The target is purine nucleoside phosphoramidase from Orientia.

Target sequence: MSIVTKSLSYDRNNVFAKILRNELSANIVYKDNKILAFHDINPIASTHILVIPNGEYIDYCDFLSKASSDDICHYFSTINSMVKQFKLDQSGFKLVTHNGKGGGQEIPHFHTHIISNQKIESN

Starting nanobody, numbered sequentially along the chain: QVQLQESGGGLVQAGGSLRLSCAASGNIDSIFFIGWYRQAPGKEREFVAAIFYIGDTNYADSVKGRFTISRDNAKNTVYLQMNSLKPEDTAVYYCASNAGNYWGQGTQVTVSS

Predicted starting complex, target first:
């Protein structure tokens, strides 16, 4: 059985795609032409930020398989810049990706959670 | 509140250079990073470059190697040095803090062929 790209195609109606198109609002933390970061609307810690690529990648494997090396580096390097800027490395932080149904992924757009008990300034 | 004031725009021939400035005032302790964005007529606003307080920088692919973003913390000012300008760089350039929570009024850059 072959996997056809249409059966695994990106769903442009997901919540994160709508945020990227400004059809839904979000509390933006960082934005450039390759990634978007915003506060989770239902945070589970003092800091809970979602980071997504602007490109249409369904999950972790899709991103790592299809994105350019430069885009992959940019994604993780920018996460590193954000955690250092917010000084989350002082008390510690988690980077979490839920992948696929079995991993608890609810939104079919690749994303990384930045989670920390350390507060960041929200002005 | 944060106020951002752009300056340094103007008319320049292709191949020329300009330096834009973004001066920040007000509650500047709340600023995590400053970015430059641009909007050409009839197009959406697009990312150009950003600098984090810690010094890390990001650039759009279309400007890498030609533009340099830098910061003078003593003056609370971010600079965008634009070299080797092309007609497609023509746009209104805006600086913004914290990914658009605060915007400047914009400064026009026009690159003639």
């Amino acid at each position: 059985m072959s996997i056809v790209t249409k059966s695994l195609s990106y769903d442009r109606n997901n919540v994160f795609a709508k945020i990227l198109r400004n059809e839904l609002s979000a509390n933006i933390v960082y934005k450039d032409n390759k990634i978007l970061a915003f506060h989770d609307i239902n945070p589970i810690a003092s800091t809970h930020i979602l980071v997504i690529p602007n490109g249409e990648y369904i999950d972790y494997c899709d991103f790592l398989s299809k994105a350019s090396s430069d885009d992959i580096c940019h994604y993780f390097s920018t996460i590193n810049s954000m955690v250092k800027q917010f000084k989350l490395d002082q008390s510690g932080f988690k980077l979490v990706t839920h992948n696929g149904k079995g991993g608890g992924q609810e939104i079919p757009h690749f994303h990384t959670h930045i989670i920390s008990n350390q507060k960041i300034e929200s002005n | 509140q944060v106020q951002l004031q752009e300056s340094g725009g103007g008319l320049v021939q292709a191949g020329g250079s300009l330096r834009l400035s973004c001066a920040a005032s007000g509650n500047i302790d709340s600023i995590f990073f400053i970015g430059w964005y641009r909007q050409a007529p009839g197009k959406e606003r697009e990312f150009v470059a950003a600098i984090f307080y810690i010094g890390d920088t990001n650039y759009a692919d279309s400007v890498k190697g030609r533009f340099t973003i830098s910061r003078d913390n003593a003056k609370n000012t971010v600079y965008l040095q634009m070299n080797s300008l092309k007609p497609e760089d023509t746009a209104v350039y805006y600086c913004a803090s914290n990914a658009g929570n605060y915007w400047g009024q914009g400064t026009q850059v026009t690159v003639s062929s």

All structures and binding outcomes here were computed, not measured.

When A99W was introduced into the binder's CDR3, the predicted complex was weaker. The alanine had rested against target I28 and Y30, whereas the tryptophan variant could not be placed reliably. The large ring may not have fitted this version of the loop, and the starting design remained the running best.

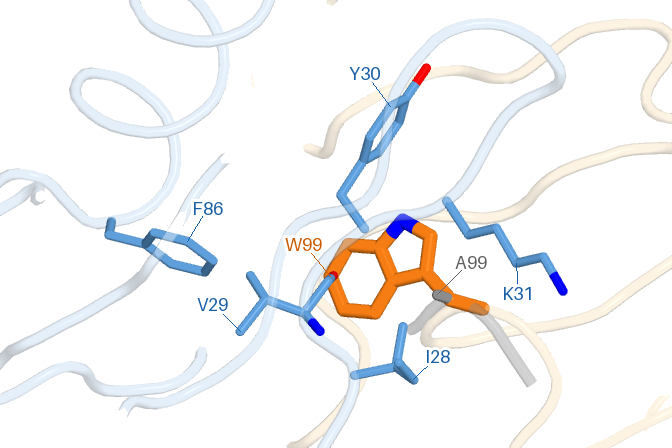
A99W near target I28, V29, Y30, K31 and F86, with the old side chain gray, the new one orange and target residues blue. In every panel, a dashed line is a polar contact in that particular model; the text goes by what most predictions agree on, which may be fewer bonds.

The N58H variant, altered in CDR2, was predicted to bind less avidly than the running best. The asparagine had hydrogen-bonded to target Y30 and T78 and leaned on H74. Histidine gave no dependable binding geometry, perhaps because a ring could not reproduce the compact amide's bonds. The swap was dropped.

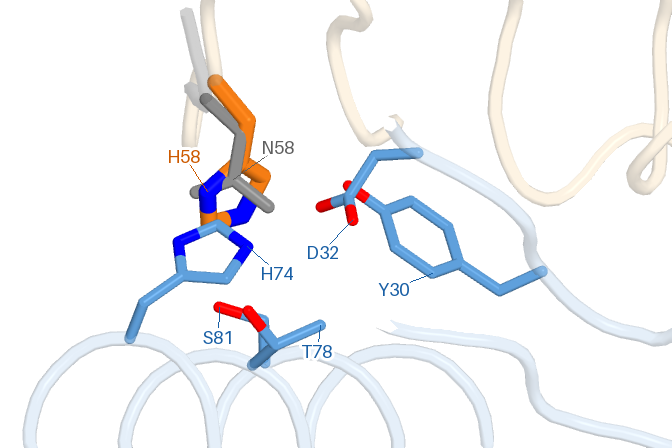
N58H beside target Y30, D32, H74, T78 and S81.

F32Y, in CDR1, was predicted to favor complex formation and was kept. The phenylalanine had lain against target Q85, F86 and E121, with a backbone hydrogen bond to Q85. Tyrosine lost that bond but still covered Q85 and F86, and it hydrogen-bonded to the backbone of E121. Its hydroxyl probably suited the polar edge of this patch.

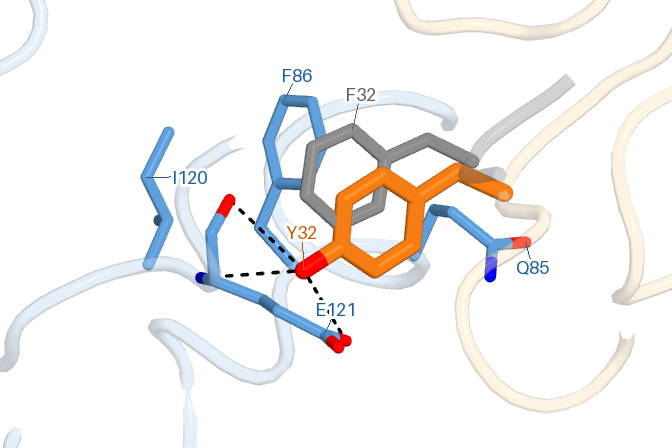
F32Y with target Q85, F86, I120 and E121.

D29S and F33H, placed together in the running best's CDR1, shifted predicted binding strongly in its favor, and both were carried forward. Binder position 29 made no lasting contact before or after. Histidine preserved the phenylalanine's contact with target Y30 and added a hydrogen bond to the backbone of V29. A polar ring plausibly suited that exposed strand, although removing the aspartate's charge could also have contributed.

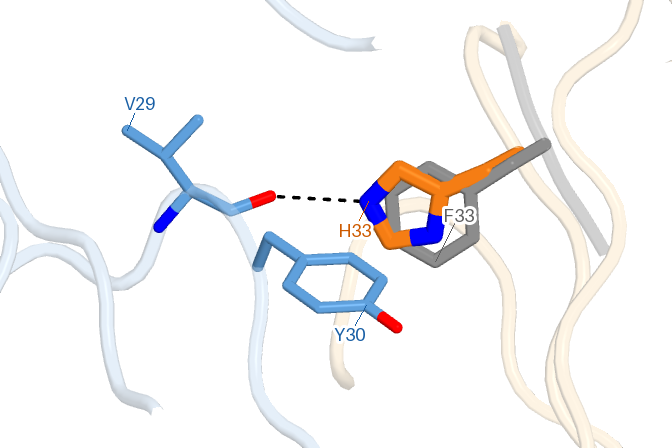
F33H next to target V29 and Y30.

When A99W and G100P were introduced into CDR3, the modelled complex was tighter, and this became the running best. Where alanine had touched only target Y30, tryptophan reached V29, H39, F86, I120, E121 and S122 and hydrogen-bonded to H39. Proline grazed target N123, where glycine had made no steady contact. Binder N98 settled against target I28 and Y30, and binder A50 against Y30, while binder H33 lost its bond to target V29.

A99W alone had fared worse in the starting design. Proline may have shaped the loop to present the ring, but CDR1 had also changed since then.

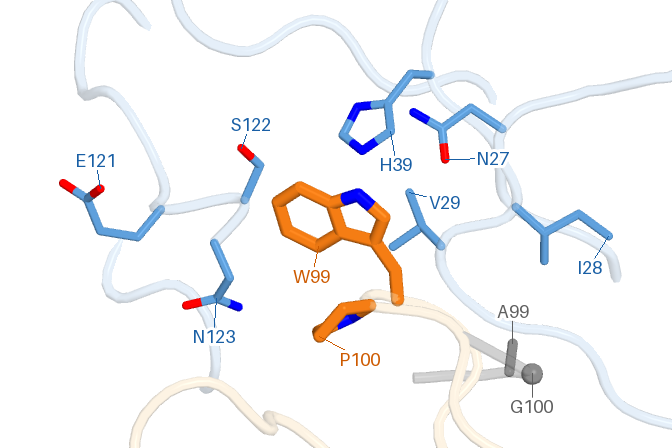
A99W and G100P, with the old binder laid onto the new pose, among target N27, I28, V29, H39 and E121 to N123.

The Y53S variant, in CDR2, was expected to bind more avidly than the running best and replaced it. The tyrosine had made a backbone hydrogen bond to target Q85, which serine only brushed. Binder I54 also lost its backbone bond to Q85, and binder F52 left target M82. These losses did not explain the gain, though a small polar residue may have eased the loop's fit.

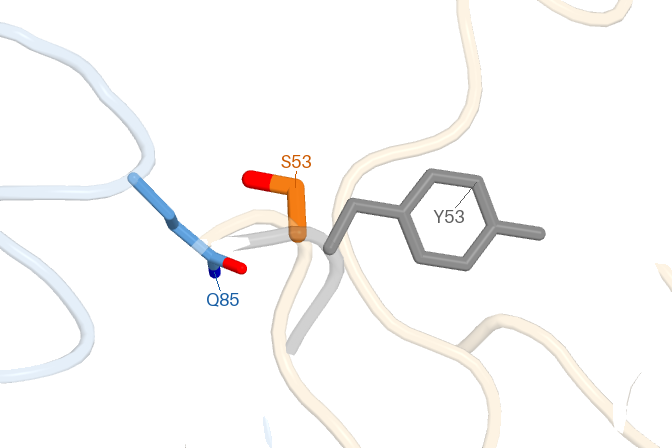
Y53S beside target Q85.

Y32F with H33W, both in CDR1, was predicted to strongly disfavor complex formation, and neither was kept. Phenylalanine gave up the hydrogen bond to the backbone of target E121. Tryptophan stayed against target Y30 but traded the bond that histidine by then made to Q85 for one to the V29 backbone. Binder W99 also lost its bond to target H39. Either swap could have been responsible, and contacts regained by CDR2 did not compensate.

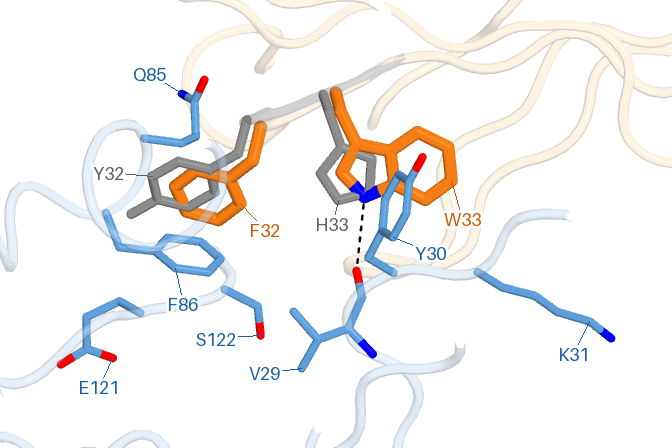
Y32F and H33W amid target V29, Y30, K31, Q85, F86, E121 and S122.

Y32F and W99A, when placed in the running best, unfavorably shifted predicted binding and were discarded. Phenylalanine touched more of the target's tail but again lacked the E121 bond. Alanine met only target I28, abandoning the tryptophan's broad site around H39, F86 and I120, and binder N98 slipped off target I28 and Y30. Both losses were plausible causes, and new CDR1 backbone bonds to target N123 did not offset them.

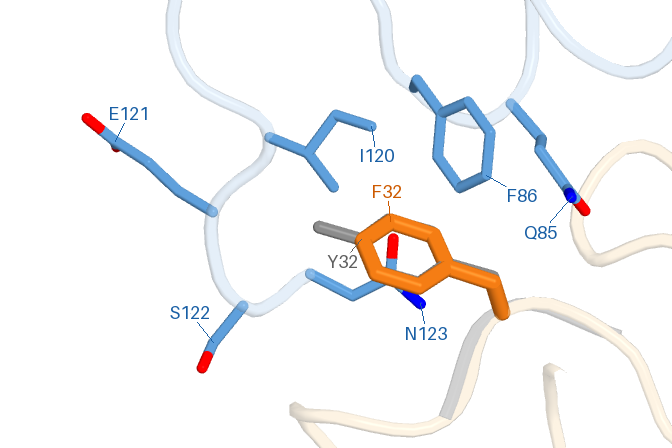
Y32F with target Q85, F86 and I120 to N123.

When N58E in CDR2 and W99N in CDR3 were introduced, the computed complex was much weaker, and the pair was rejected. No trustworthy pose emerged. Glutamate put a longer, charged side chain where a neutral amide had bonded to target Y30 and T78, while asparagine offered little to cover target V29, F86 and I120. The effects could not be separated.

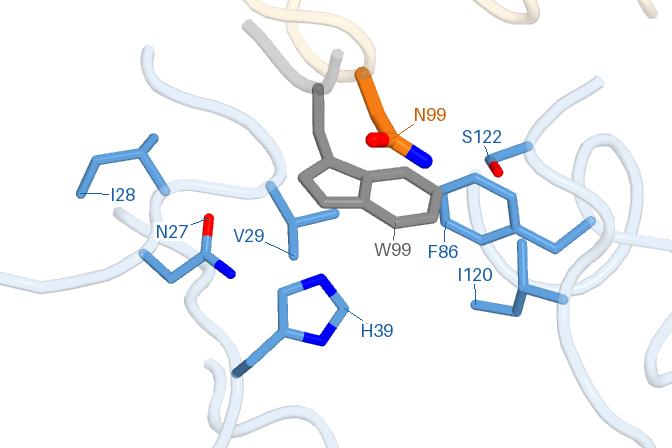
W99N, laid onto the earlier design's pose, near target N27, I28, V29, H39, F86, I120 and S122.

The Y32I variant was predicted to bind less avidly than the running best, so tyrosine stayed. Isoleucine still met target Q85 and F86 and made a backbone bond to Q85, but lost the bond to E121. Together with the F32Y result, this suggested that hydrophobic contact alone served this CDR1 position less well than a ring bearing a hydroxyl.

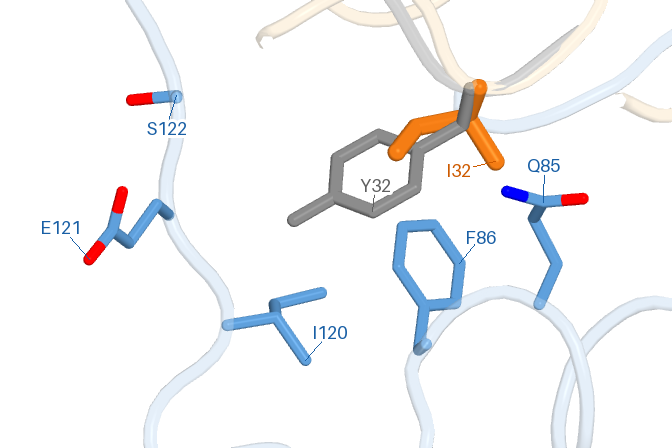
Y32I against target Q85, F86, I120, E121 and S122.

N27Y, in CDR1, was predicted to disfavor complex formation markedly and was dropped. The asparagine had only skimmed target N123, and tyrosine found no stable partner. So small a contact change did not account for the penalty, which may have come from altered loop shape.

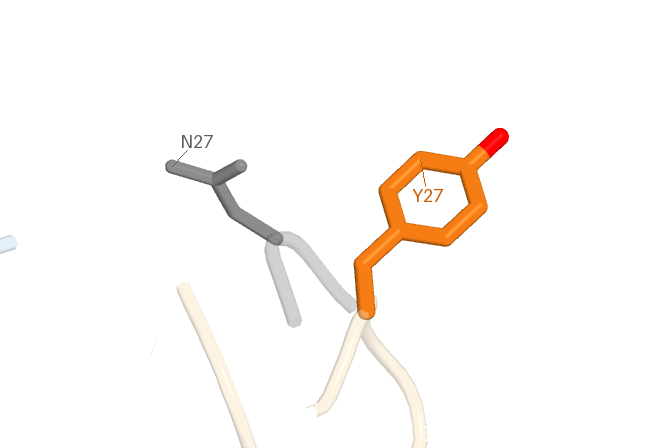
N27Y, with the old binder laid onto the new pose and no target residue close enough to draw.

I54S, when placed in the running best, shifted predicted binding sharply for the worse and was not retained. This CDR2 isoleucine had lain along the target helix at S81, K84 and Q85, and the serine variant had no convincing pose. Although those target residues are polar, their side-chain carbons probably offered a nonpolar surface that serine was too small to cover.

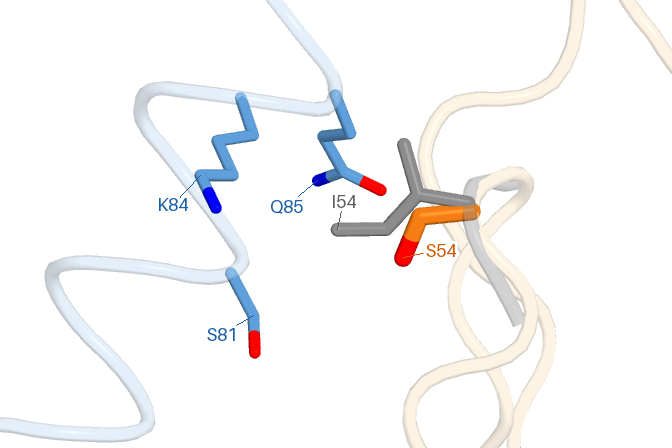
I54S, laid onto the earlier design's pose, beside target S81, K84 and Q85.

When S53L was introduced, the modelled complex was weaker, so serine remained. Leucine replaced a glancing contact with a backbone hydrogen bond to target Q85. Binder I54 regained its own bond to Q85, and binder F52 returned to target M82. This resembled the earlier tyrosine arrangement, again suggesting that these extra contacts did not make bulk worthwhile here.

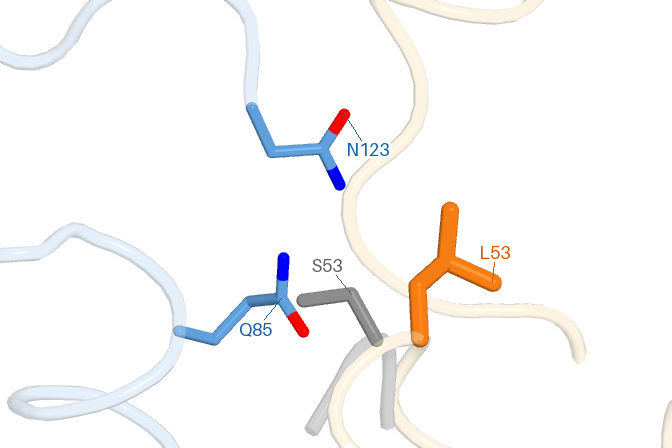
S53L near target Q85 and N123.

The S53P variant was expected to bind far less avidly than the running best and was set aside. Proline pressed more closely on target Q85 than serine had, and binder F52 again reached target M82. Those contacts did not explain the loss, but proline's rigid backbone and missing amide hydrogen may have strained CDR2.

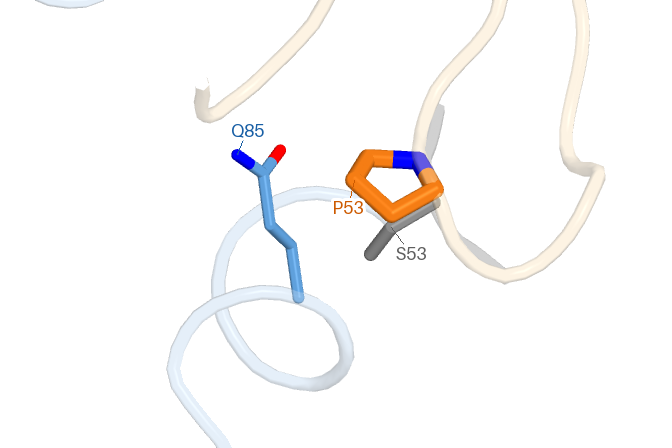
S53P against target Q85.

F52W, in CDR2, was predicted to disfavor complex formation heavily, so phenylalanine was retained. Tryptophan kept the contacts with target Y30, S81 and Q85 and added M82, while binder I54 regained its backbone bond to Q85. However, binder N58 lost its hydrogen bond to target T78, suggesting that the larger ring displaced a useful neighbor.

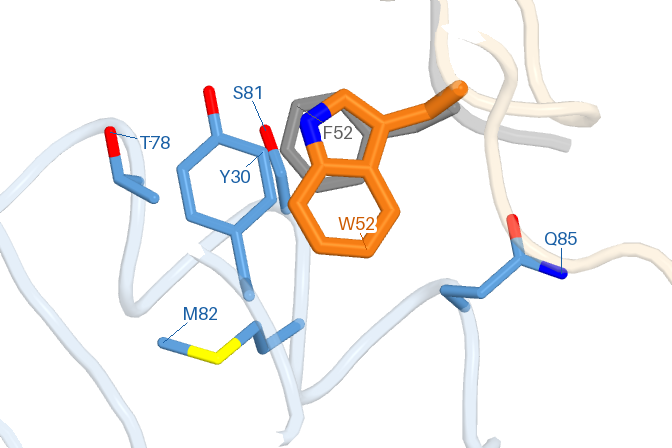
F52W among target Y30, T78, S81, M82 and Q85.

S29A, when placed in the running best, unfavorably shifted predicted binding and was dropped. Neither residue held a steady target contact at this CDR1 position. Elsewhere, binder S30 left target N123 and binder N98 left target I28 and Y30, while binder W99 picked up target I28 and K31. The serine may therefore have helped indirectly, by positioning the loops.

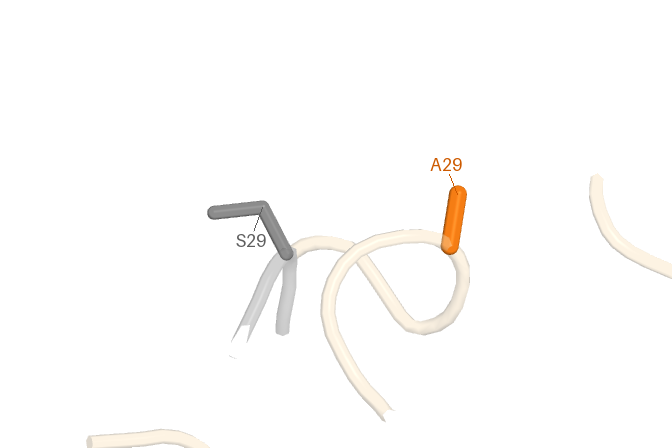
S29A, with the old binder laid onto the new pose and no target residue near enough to show.

The best design overall carried D29S, F32Y, F33H, Y53S, A99W and G100P. It had a confidently modelled interface and was predicted to bind far better than the start.

Final sequence: QVQLQESGGGLVQAGGSLRLSCAASGNISSIYHIGWYRQAPGKEREFVAAIFSIGDTNYADSVKGRFTISRDNAKNTVYLQMNSLKPEDTAVYYCASNWPNYWGQGTQVTVSS

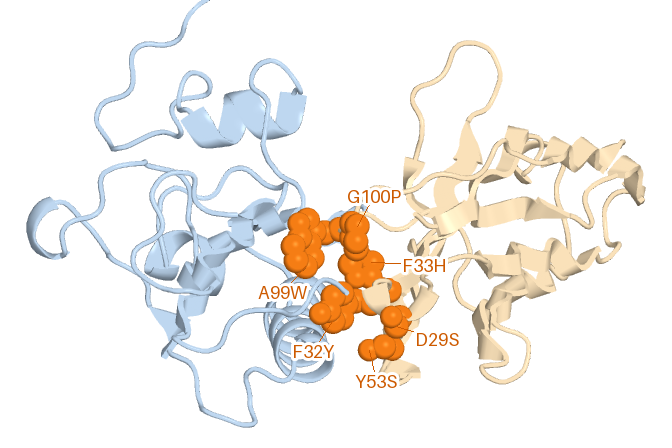
The whole final complex, with the target pale blue, the binder pale orange and side chains that differ from the start as orange spheres.

The predictions favored a binder spanning the target's strand at V29 to K31, its helix from H74 to Q85, and its tail. Against the helix and target Y30, the preferred binder residues were a neutral amide at 58, phenylalanine at 52 and a hydrophobic isoleucine at 54. Tyrosine at binder 32 covered target F86 while bonding to the E121 backbone. Binder H33 supplied a compact polar ring by target Y30 and Q85, and binder W99, accompanied by P100, filled the site around target H39, F86 and I120, though neither gain was isolated. Framework contacts from binder Y37, F47 and D61 to target K31 through K34 were present at both start and finish but went untested.

Small polar residues were favored at binder 27, 29 and 53, despite little direct contact. The predictions argued against larger side chains at 27, 52 and 58, bulk or proline at 53, shrinking 54 or the established W99, and removing the hydroxyl at 29 or 32. Extra contact with target M82 and backbone bonds to Q85 recurred in poorer variants and were not, by themselves, signs of better predicted binding.